# Tuning a helical minibinder against a DUF5655 protein

The target is a bacterial DUF5655 domain-containing protein, possibly just one domain of it.

Target sequence: MSNEDVVDELYSGPKADLRPIHDRVMEMVEVLGEFEIAPKKTYLSLRRKRQFAMVGPATKTRVEVGLNMKGIEPTERLILLPPGGMCNYKVNLTDPEQVDAELIAWMRTAYDSAG

Starting binder: SEEEILKTIILILAELVLQLHEAKREARGDGERRRRLARAIAIVDALFNEAVRMYRRAKERRRRQQQQQ

Structure prediction before any mutation:
Amino acid sequence: MSNEDVVDELYSGPKADLRPIHDRVMEMVEVLGEFEIAPKKTYLSLRRKRQFAMVGPATKTRVEVGLNMKGIEPTERLILLPPGGMCNYKVNLTDPEQVDAELIAWMRTAYDSAG
Amino acid sequence: SEEEILKTIILILAELVLQLHEAKREARGDGERRRRLARAIAIVDALFNEAVRMYRRAKERRRRQQQQQ
């Protein structure tokens, strides 16, 4: 099953309206440089030497971007997660316009730390 | 190349927006400073969006050229 087939499945049925958010995130991640995609059951794992981000449809109305990075001050938008998960921060997206400069800067921080 | 320049611009603008958001959070209680920072953020967001559109167009031109061989 190709990565595109996995994405098609993830954003099917009641989650199909979220696809533009996912597509915008992936377009912007391309700007950061080279990386690998490991498709999972409910999300995509974005990886270099280790996972730097996770992107997937968390609910019918929300895409989540999980990030692995150190020492960043949480904000209302950048949520610090409990220890023990696969990511230590997350950002919730409900609109493609929320894939903005601030998100890309955080994704760059995570990306740089994983290489 | 045009694409590499645009990537660099996009990343610089992203870093600047992040710094402006941090400054705005630190200005809690100073309404005038927060409004000035909000205007600065809007300007940089507009530049970022334009850089992204230019980058997208440059990628599309390259893709079309590769398809034509």
């Amino acid at each position: 099953m190709s990565n595109e087939d996995v994405v098609d499945e993830l954003y099917s049925g009641p989650k199909a309206d979220l696809r533009p958010i996912h597509d915008r995130v992936m377009e912007m991640v391309e700007v950061l440089g080279e990386f690998e995609i490991a498709p999972k059951k409910t999300y995509l794992s974005l990886r270099r030497k280790r996972q730097f981000a996770m992107v997937g449809p968390a609910t019918k109305t929300r895409v989540e971007v999980g990030l692995n990075m150190k020492g960043i001050e949480p904000t209302e938008r950048l949520i610090l997660l409990p220890p023990g998960g696969m990511c230590n921060y997350k950002v919730n997206l409900t609109d493609p316009e929320q894939v903005d400069a601030e998100l890309i800067a955080w994704m760059r921080t995570a990306y740089d730390s994983a290489g | 190349s045009e694409e590499e320049i645009l990537k660099t611009i996009i990343l610089i603008l992203a870093e600047l927006v992040l710094q402006l958001h941090e400054a705005k959070r630190e200005a809690r209680g100073d309404g005038e400073r927060r409004r000035r920072l909000a205007r600065a953020i809007a300007i940089v967001d507009a530049l970022f969006n334009e850089a992204v559109r230019m980058y997208r167009r440059a990628k599309e031109r390259r893709r079309r050229q590769q398809q034509q061989q």

The 69-residue binder presents two helices. On the first, Lys7, Ile10 and Leu11 gather around the target's Val31, while Ala14, Val17, Leu18 and His21 follow the target helix bearing Ala101, Glu102, Ala105 and Trp106. On the second, Phe48, Val52 and Tyr55 add packing, and Arg56 and Lys59 form salt bridges with the target's Glu27 and Glu30.

All structures and binding effects here are model predictions, not experimental findings. Every mutation is in the binder, and each variant is compared with the parent, the best design so far.

## Tyrosine 55 to methionine

What happens when a flexible chain replaces this ring?

Result: Predicted binding is about the same, so the parent stays. Met55 gives up the tyrosine's packing on the target's Val31, while the binder's Asn49 gains a hydrogen bond to the target's Arg24. The ring appears dispensable.

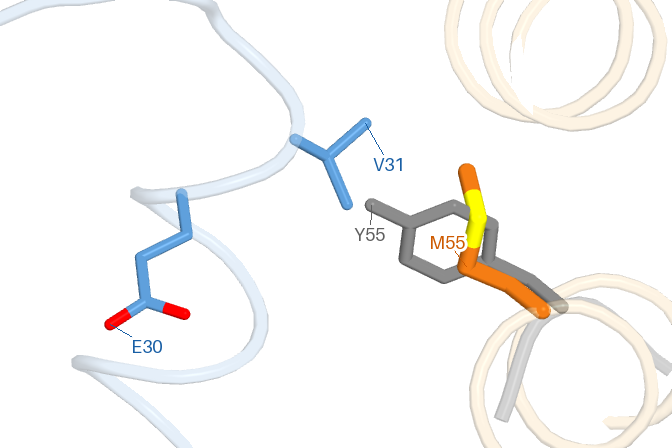
Tyrosine 55 to methionine near Glu30 and Val31, with the old side chain gray, the new one orange and target residues blue. Throughout, dashed lines are the polar contacts of just the one model drawn; the discussion ignores those that don't recur across predictions.

## Leucine 18 to phenylalanine

How does an aromatic side chain fare here?

Result: The mutation is predicted to be harmless, but is not kept. Phe18 touches the target's Ala105 and Trp106 just as leucine does, so the added bulk finds no new partner.

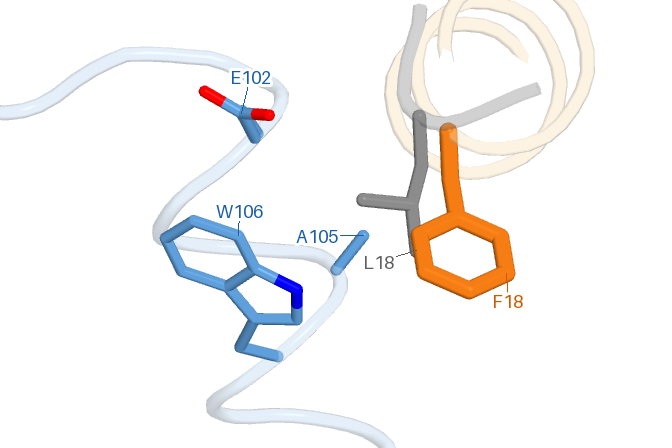
Leucine 18 to phenylalanine beside the target's Glu102, Ala105 and Trp106.

## Phenylalanine 48 to glutamate, arginine 56 to tyrosine

What comes of changing two charges on the second helix?

Result: This pair is expected to reduce affinity sharply, and no reliable binding arrangement emerges. In the parent, Phe48 lies against the target's Asp100, Ala101 and Ile104, probably a poor place for an acid. Tyrosine also cannot reproduce Arg56's salt bridge to the target's Glu27. Either mutation could be responsible.

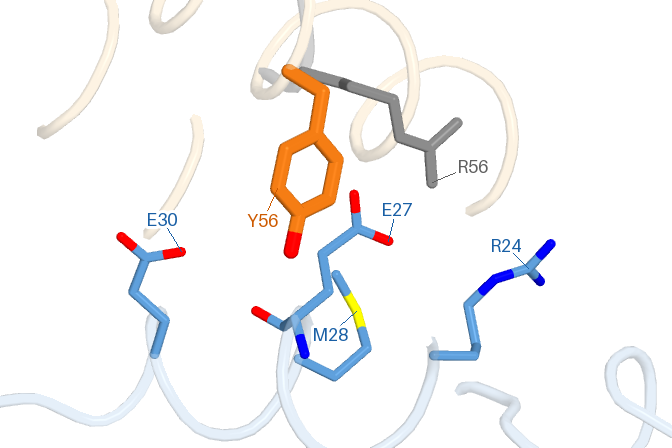
Arginine 56 to tyrosine, overlaid on the parent's pose near the target's Arg24, Glu27, Met28 and Glu30.

## Isoleucine 10 to glutamine, leucine 18 to valine, tyrosine 55 to phenylalanine

How do these three act together?

Result: The variant ranks far worse. Phe55 still rests on the target's Val31, but polar Gln10 only grazes it. The shorter Val18 loses the target's Trp106 and scarcely reaches Ala105. Thinner hydrophobic packing is a plausible cause, though no mutation is isolated.

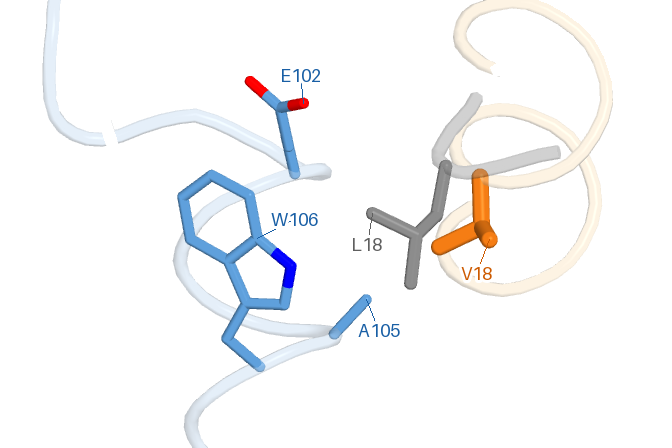
Leucine 18 to valine near the target's Glu102, Ala105 and Trp106.

## Valine 17 to phenylalanine

What does extra bulk do here?

Result: Predicted binding is weaker. Phe17 keeps valine's contacts with the target's Ala101 and Glu102, but the binder's Leu18 loses the target's Trp106, and His21 loses Glu102. The ring may prop this end of the helix away.

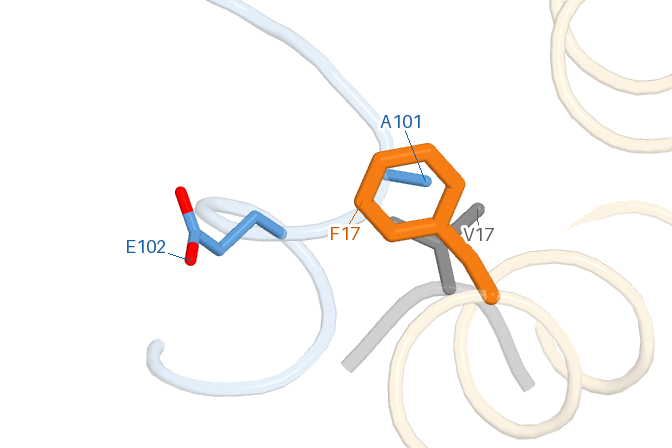
Valine 17 to phenylalanine beside the target's Ala101 and Glu102.

## Leucine 11 to serine, alanine 14 to valine, arginine 25 to glutamate

What follows from three mutations along the first helix?

Result: They are predicted to destabilize the complex greatly, leaving its geometry uncertain. Serine probably cannot replace Leu11's packing on the target's Val31 and Arg108, and valine may crowd Ala14's spot against the target's Ala101 and Ala105. Arg25 only brushes the target's Thr75 in the parent. Their separate effects are unknown.

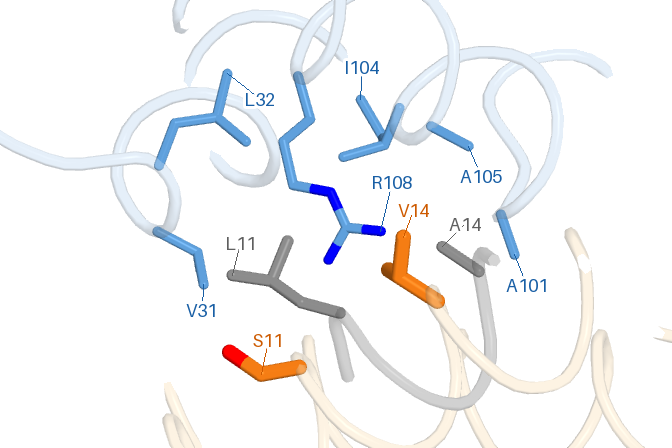
Alanine 14 to valine and leucine 11 to serine near the target's Val31, Ala101, Ala105 and Arg108.

## Lysine 7 to glutamate, leucine 18 to tryptophan, arginine 56 to tyrosine

How does the binder respond to less positive charge and more rings?

Result: It ranks far worse, without a dependable docking position. Lys7's contact with the target's Val31, Leu18's with Ala105 and Trp106, and Arg56's with Glu27 are all disturbed. Lost positive charge may matter on this acidic surface, but tryptophan's size could too.

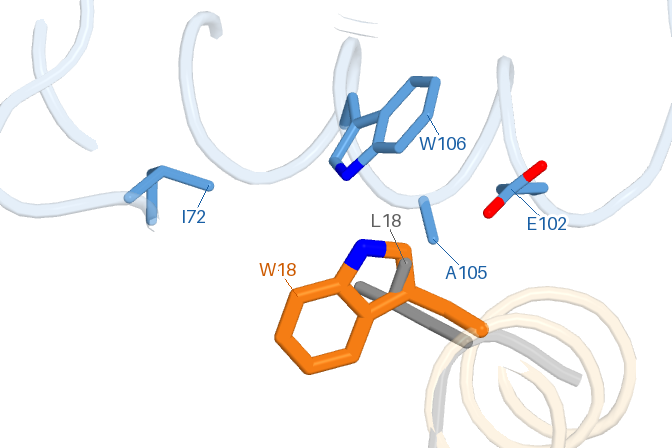
Leucine 18 to tryptophan, overlaid on the parent's pose near the target's Glu102, Ala105 and Trp106.

## Leucine 13 to phenylalanine

Does a ring matter at this position?

Result: No real change in affinity is expected, and the parent stays. Both side chains merely skim the target's Ala101, suggesting that position 13 is peripheral.

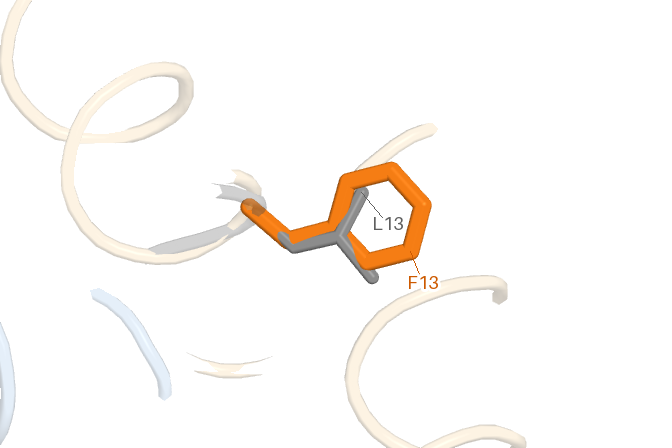
Leucine 13 to phenylalanine, with no target residue close enough to draw.

## Histidine 21 to asparagine

How does a small amide compare with histidine?

Result: The mutation is expected to enhance affinity, and this variant becomes the parent. Where histidine simply leans on the target's Glu102, asparagine forms a hydrogen bond, its amide being a natural donor to a carboxylate. The binder's Ala14, Tyr55 and Lys59 also gain contacts with the target's Ile104, Glu30 and Glu27, respectively, so a better overall fit may contribute.

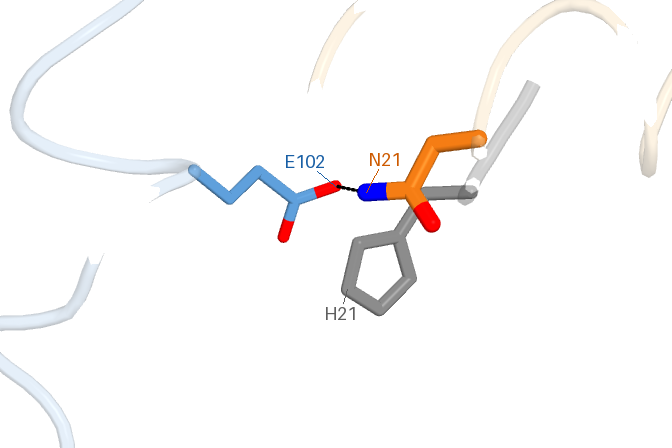
Histidine 21 to asparagine beside the target's Glu102.

## Aspartate 45 to histidine, arginine 56 to alanine

What happens when an acid and a base go together?

Result: Predicted binding is much weaker, with no trustworthy placement. Asp45 hardly contacts the target's Ala101, whereas Arg56 pairs with the target's Glu27, despite sitting near the like-charged Arg24. That makes the lost arginine the likelier cause, though it is never mutated alone.

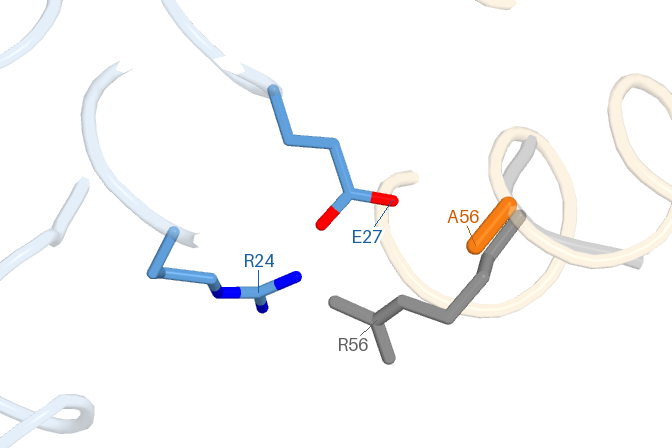
Arginine 56 to alanine near the target's Arg24 and Glu27.

## Alanine 14 to phenylalanine

What does a ring do in place of a methyl group?

Result: It is predicted to be very harmful, and the binder has no settled position. Ala14 nestles among the target's Ala101, Ile104 and Ala105. The helices probably approach too closely here to admit a ring.

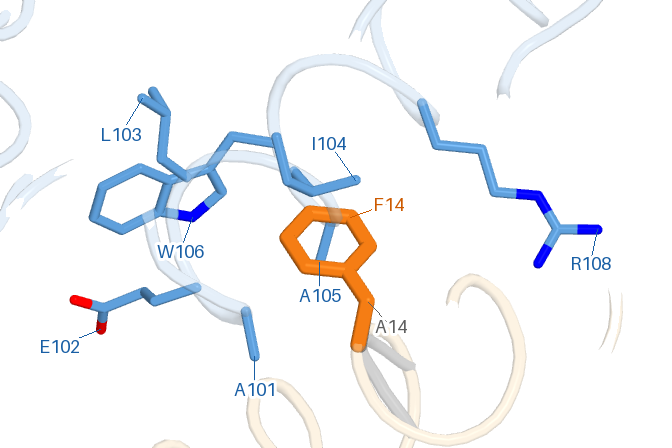
Alanine 14 to phenylalanine, overlaid on the parent's pose near the target's Ala101, Ile104 and Ala105.

## Leucine 18 to alanine

What is the effect of trimming this side chain?

Result: The variant ranks about level and is not kept. Ala18 loses the target's Trp106 and only grazes Ala105. Since phenylalanine is also tolerated, position 18 looks forgiving, and valine here probably does not explain the earlier triple variant's drop by itself.

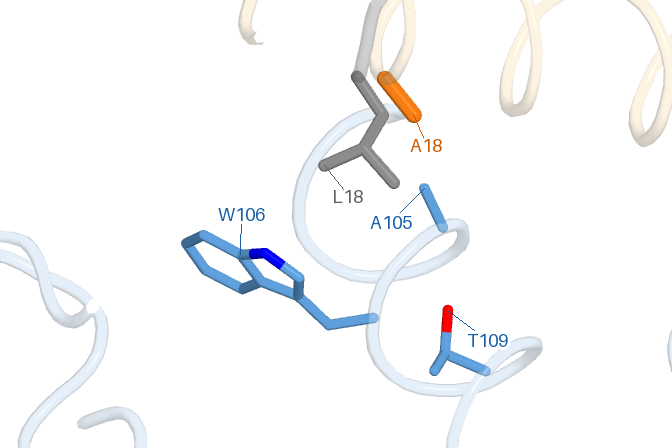
Leucine 18 to alanine near the target's Ala105, Trp106 and Thr109.

## Alanine 14 to tryptophan, arginine 25 to histidine

How do two new rings on the first helix fare?

Result: They are predicted to destabilize the complex severely, and no convincing arrangement appears. Replacing Arg25 may cost its packing on the target's Thr75, but crowding at position 14 could suffice, given the result with phenylalanine alone.

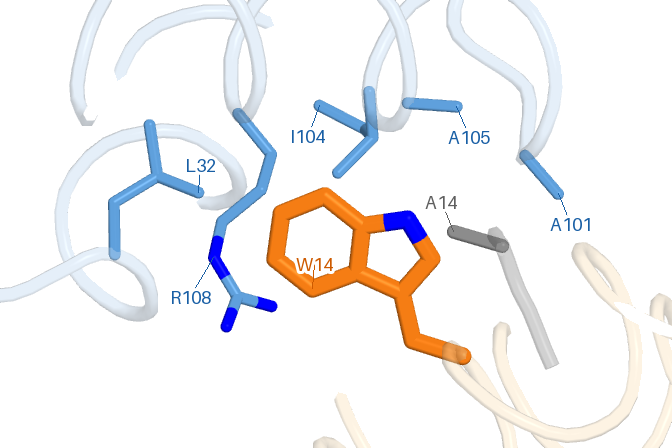
Alanine 14 to tryptophan near the target's Leu32, Ala101, Ile104, Ala105 and Arg108.

## Glutamine 19 to arginine, arginine 28 to serine

What does trading one arginine for another do?

Result: Predicted binding is stronger, and both mutations carry forward. Neither position, one in the first helix and one in a loop, touches the target consistently before or after. The contacts do not explain the gain.

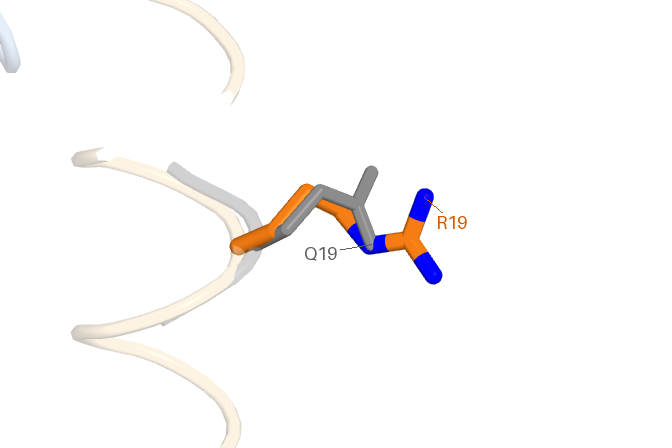
Glutamine 19 to arginine, with no target residue close enough to draw.

## Isoleucine 12 to alanine, asparagine 21 to histidine, aspartate 45 to asparagine

How does the original histidine fare alongside two other mutations?

Result: The combination ranks far worse. His21 trades the hydrogen bond to the target's Glu102 for simple packing, while Asn45 gains one to the backbone of the target's Ala101. Position 12 makes no lasting target contact either way. Undoing the helpful asparagine probably contributes, and losing Ile12 might loosen the binder's own fold.

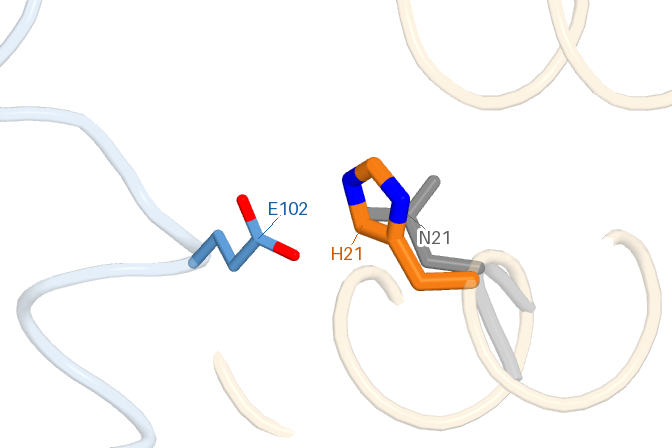
Asparagine 21 to histidine beside the target's Glu102.

## Valine 17 to alanine, aspartate 45 to asparagine, valine 52 to isoleucine

What comes of three modest mutations across both helices?

Result: Together they are predicted to be helpful, and all are kept. Ala17 still touches the target's Ala101, and Ile52 its Met28. Asn45 hydrogen-bonds to the target's Ala101 backbone and removes a negative charge near its Asp100. The binder's Phe48 adds contacts with the target's Met28 and Ile104, although Asn21 now packs against Glu102 without its hydrogen bond. No single mutation can take the credit.

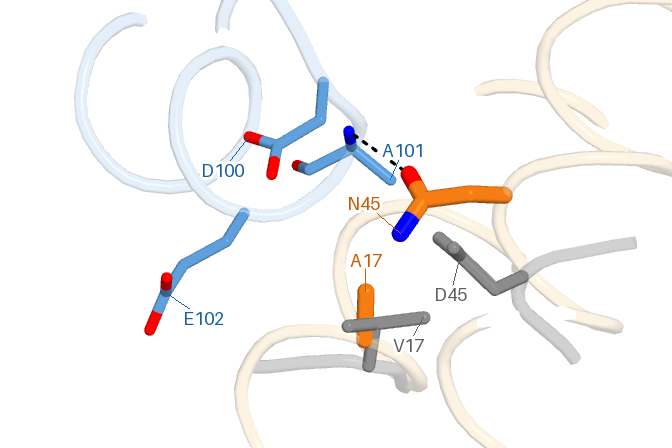
Valine 17 to alanine and aspartate 45 to asparagine near the target's Asp100, Ala101 and Glu102.

## What this target wants

That last variant is the best overall. It ranks far better than the start and has a confidently predicted interface.

Final binder: SEEEILKTIILILAELALRLNEAKREASGDGERRRRLARAIAIVNALFNEAIRMYRRAKERRRRQQQQQ

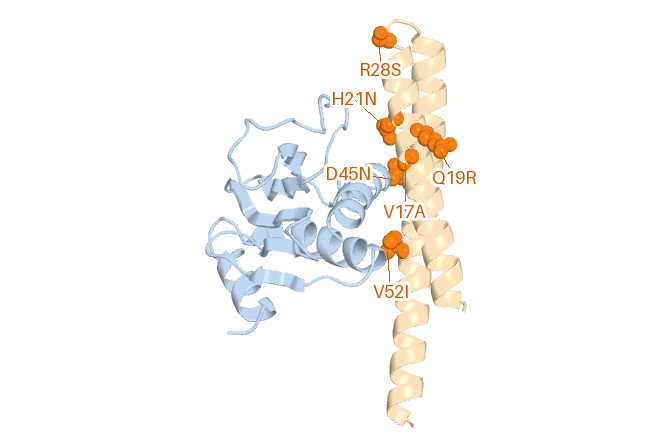
The final complex, with the target pale blue, the binder pale orange and the mutated side chains as orange spheres.

The predictions favor small side chains against the target's Ala101 and Ala105: alanine at binder position 14, and alanine or valine at 17. Around these, the best design keeps hydrophobic Ile10, Leu11, Phe48 and Ile52 over the target's Val31, Arg108, Ile104 and Met28.

Among polar residues, they favor asparagine over histidine at binder position 21, facing the target's Glu102. Asn45 at the target's Ala101 backbone, and Arg56 and Lys59 opposite its Glu27 and Glu30, also look suitable, though none is tested alone. Binder positions 13, 18 and 55 allow some variation.

The predictions argue against rings at binder positions 14 and 17. More tentatively, they discourage removing Arg56 or putting polar residues at 10, 11 and 48.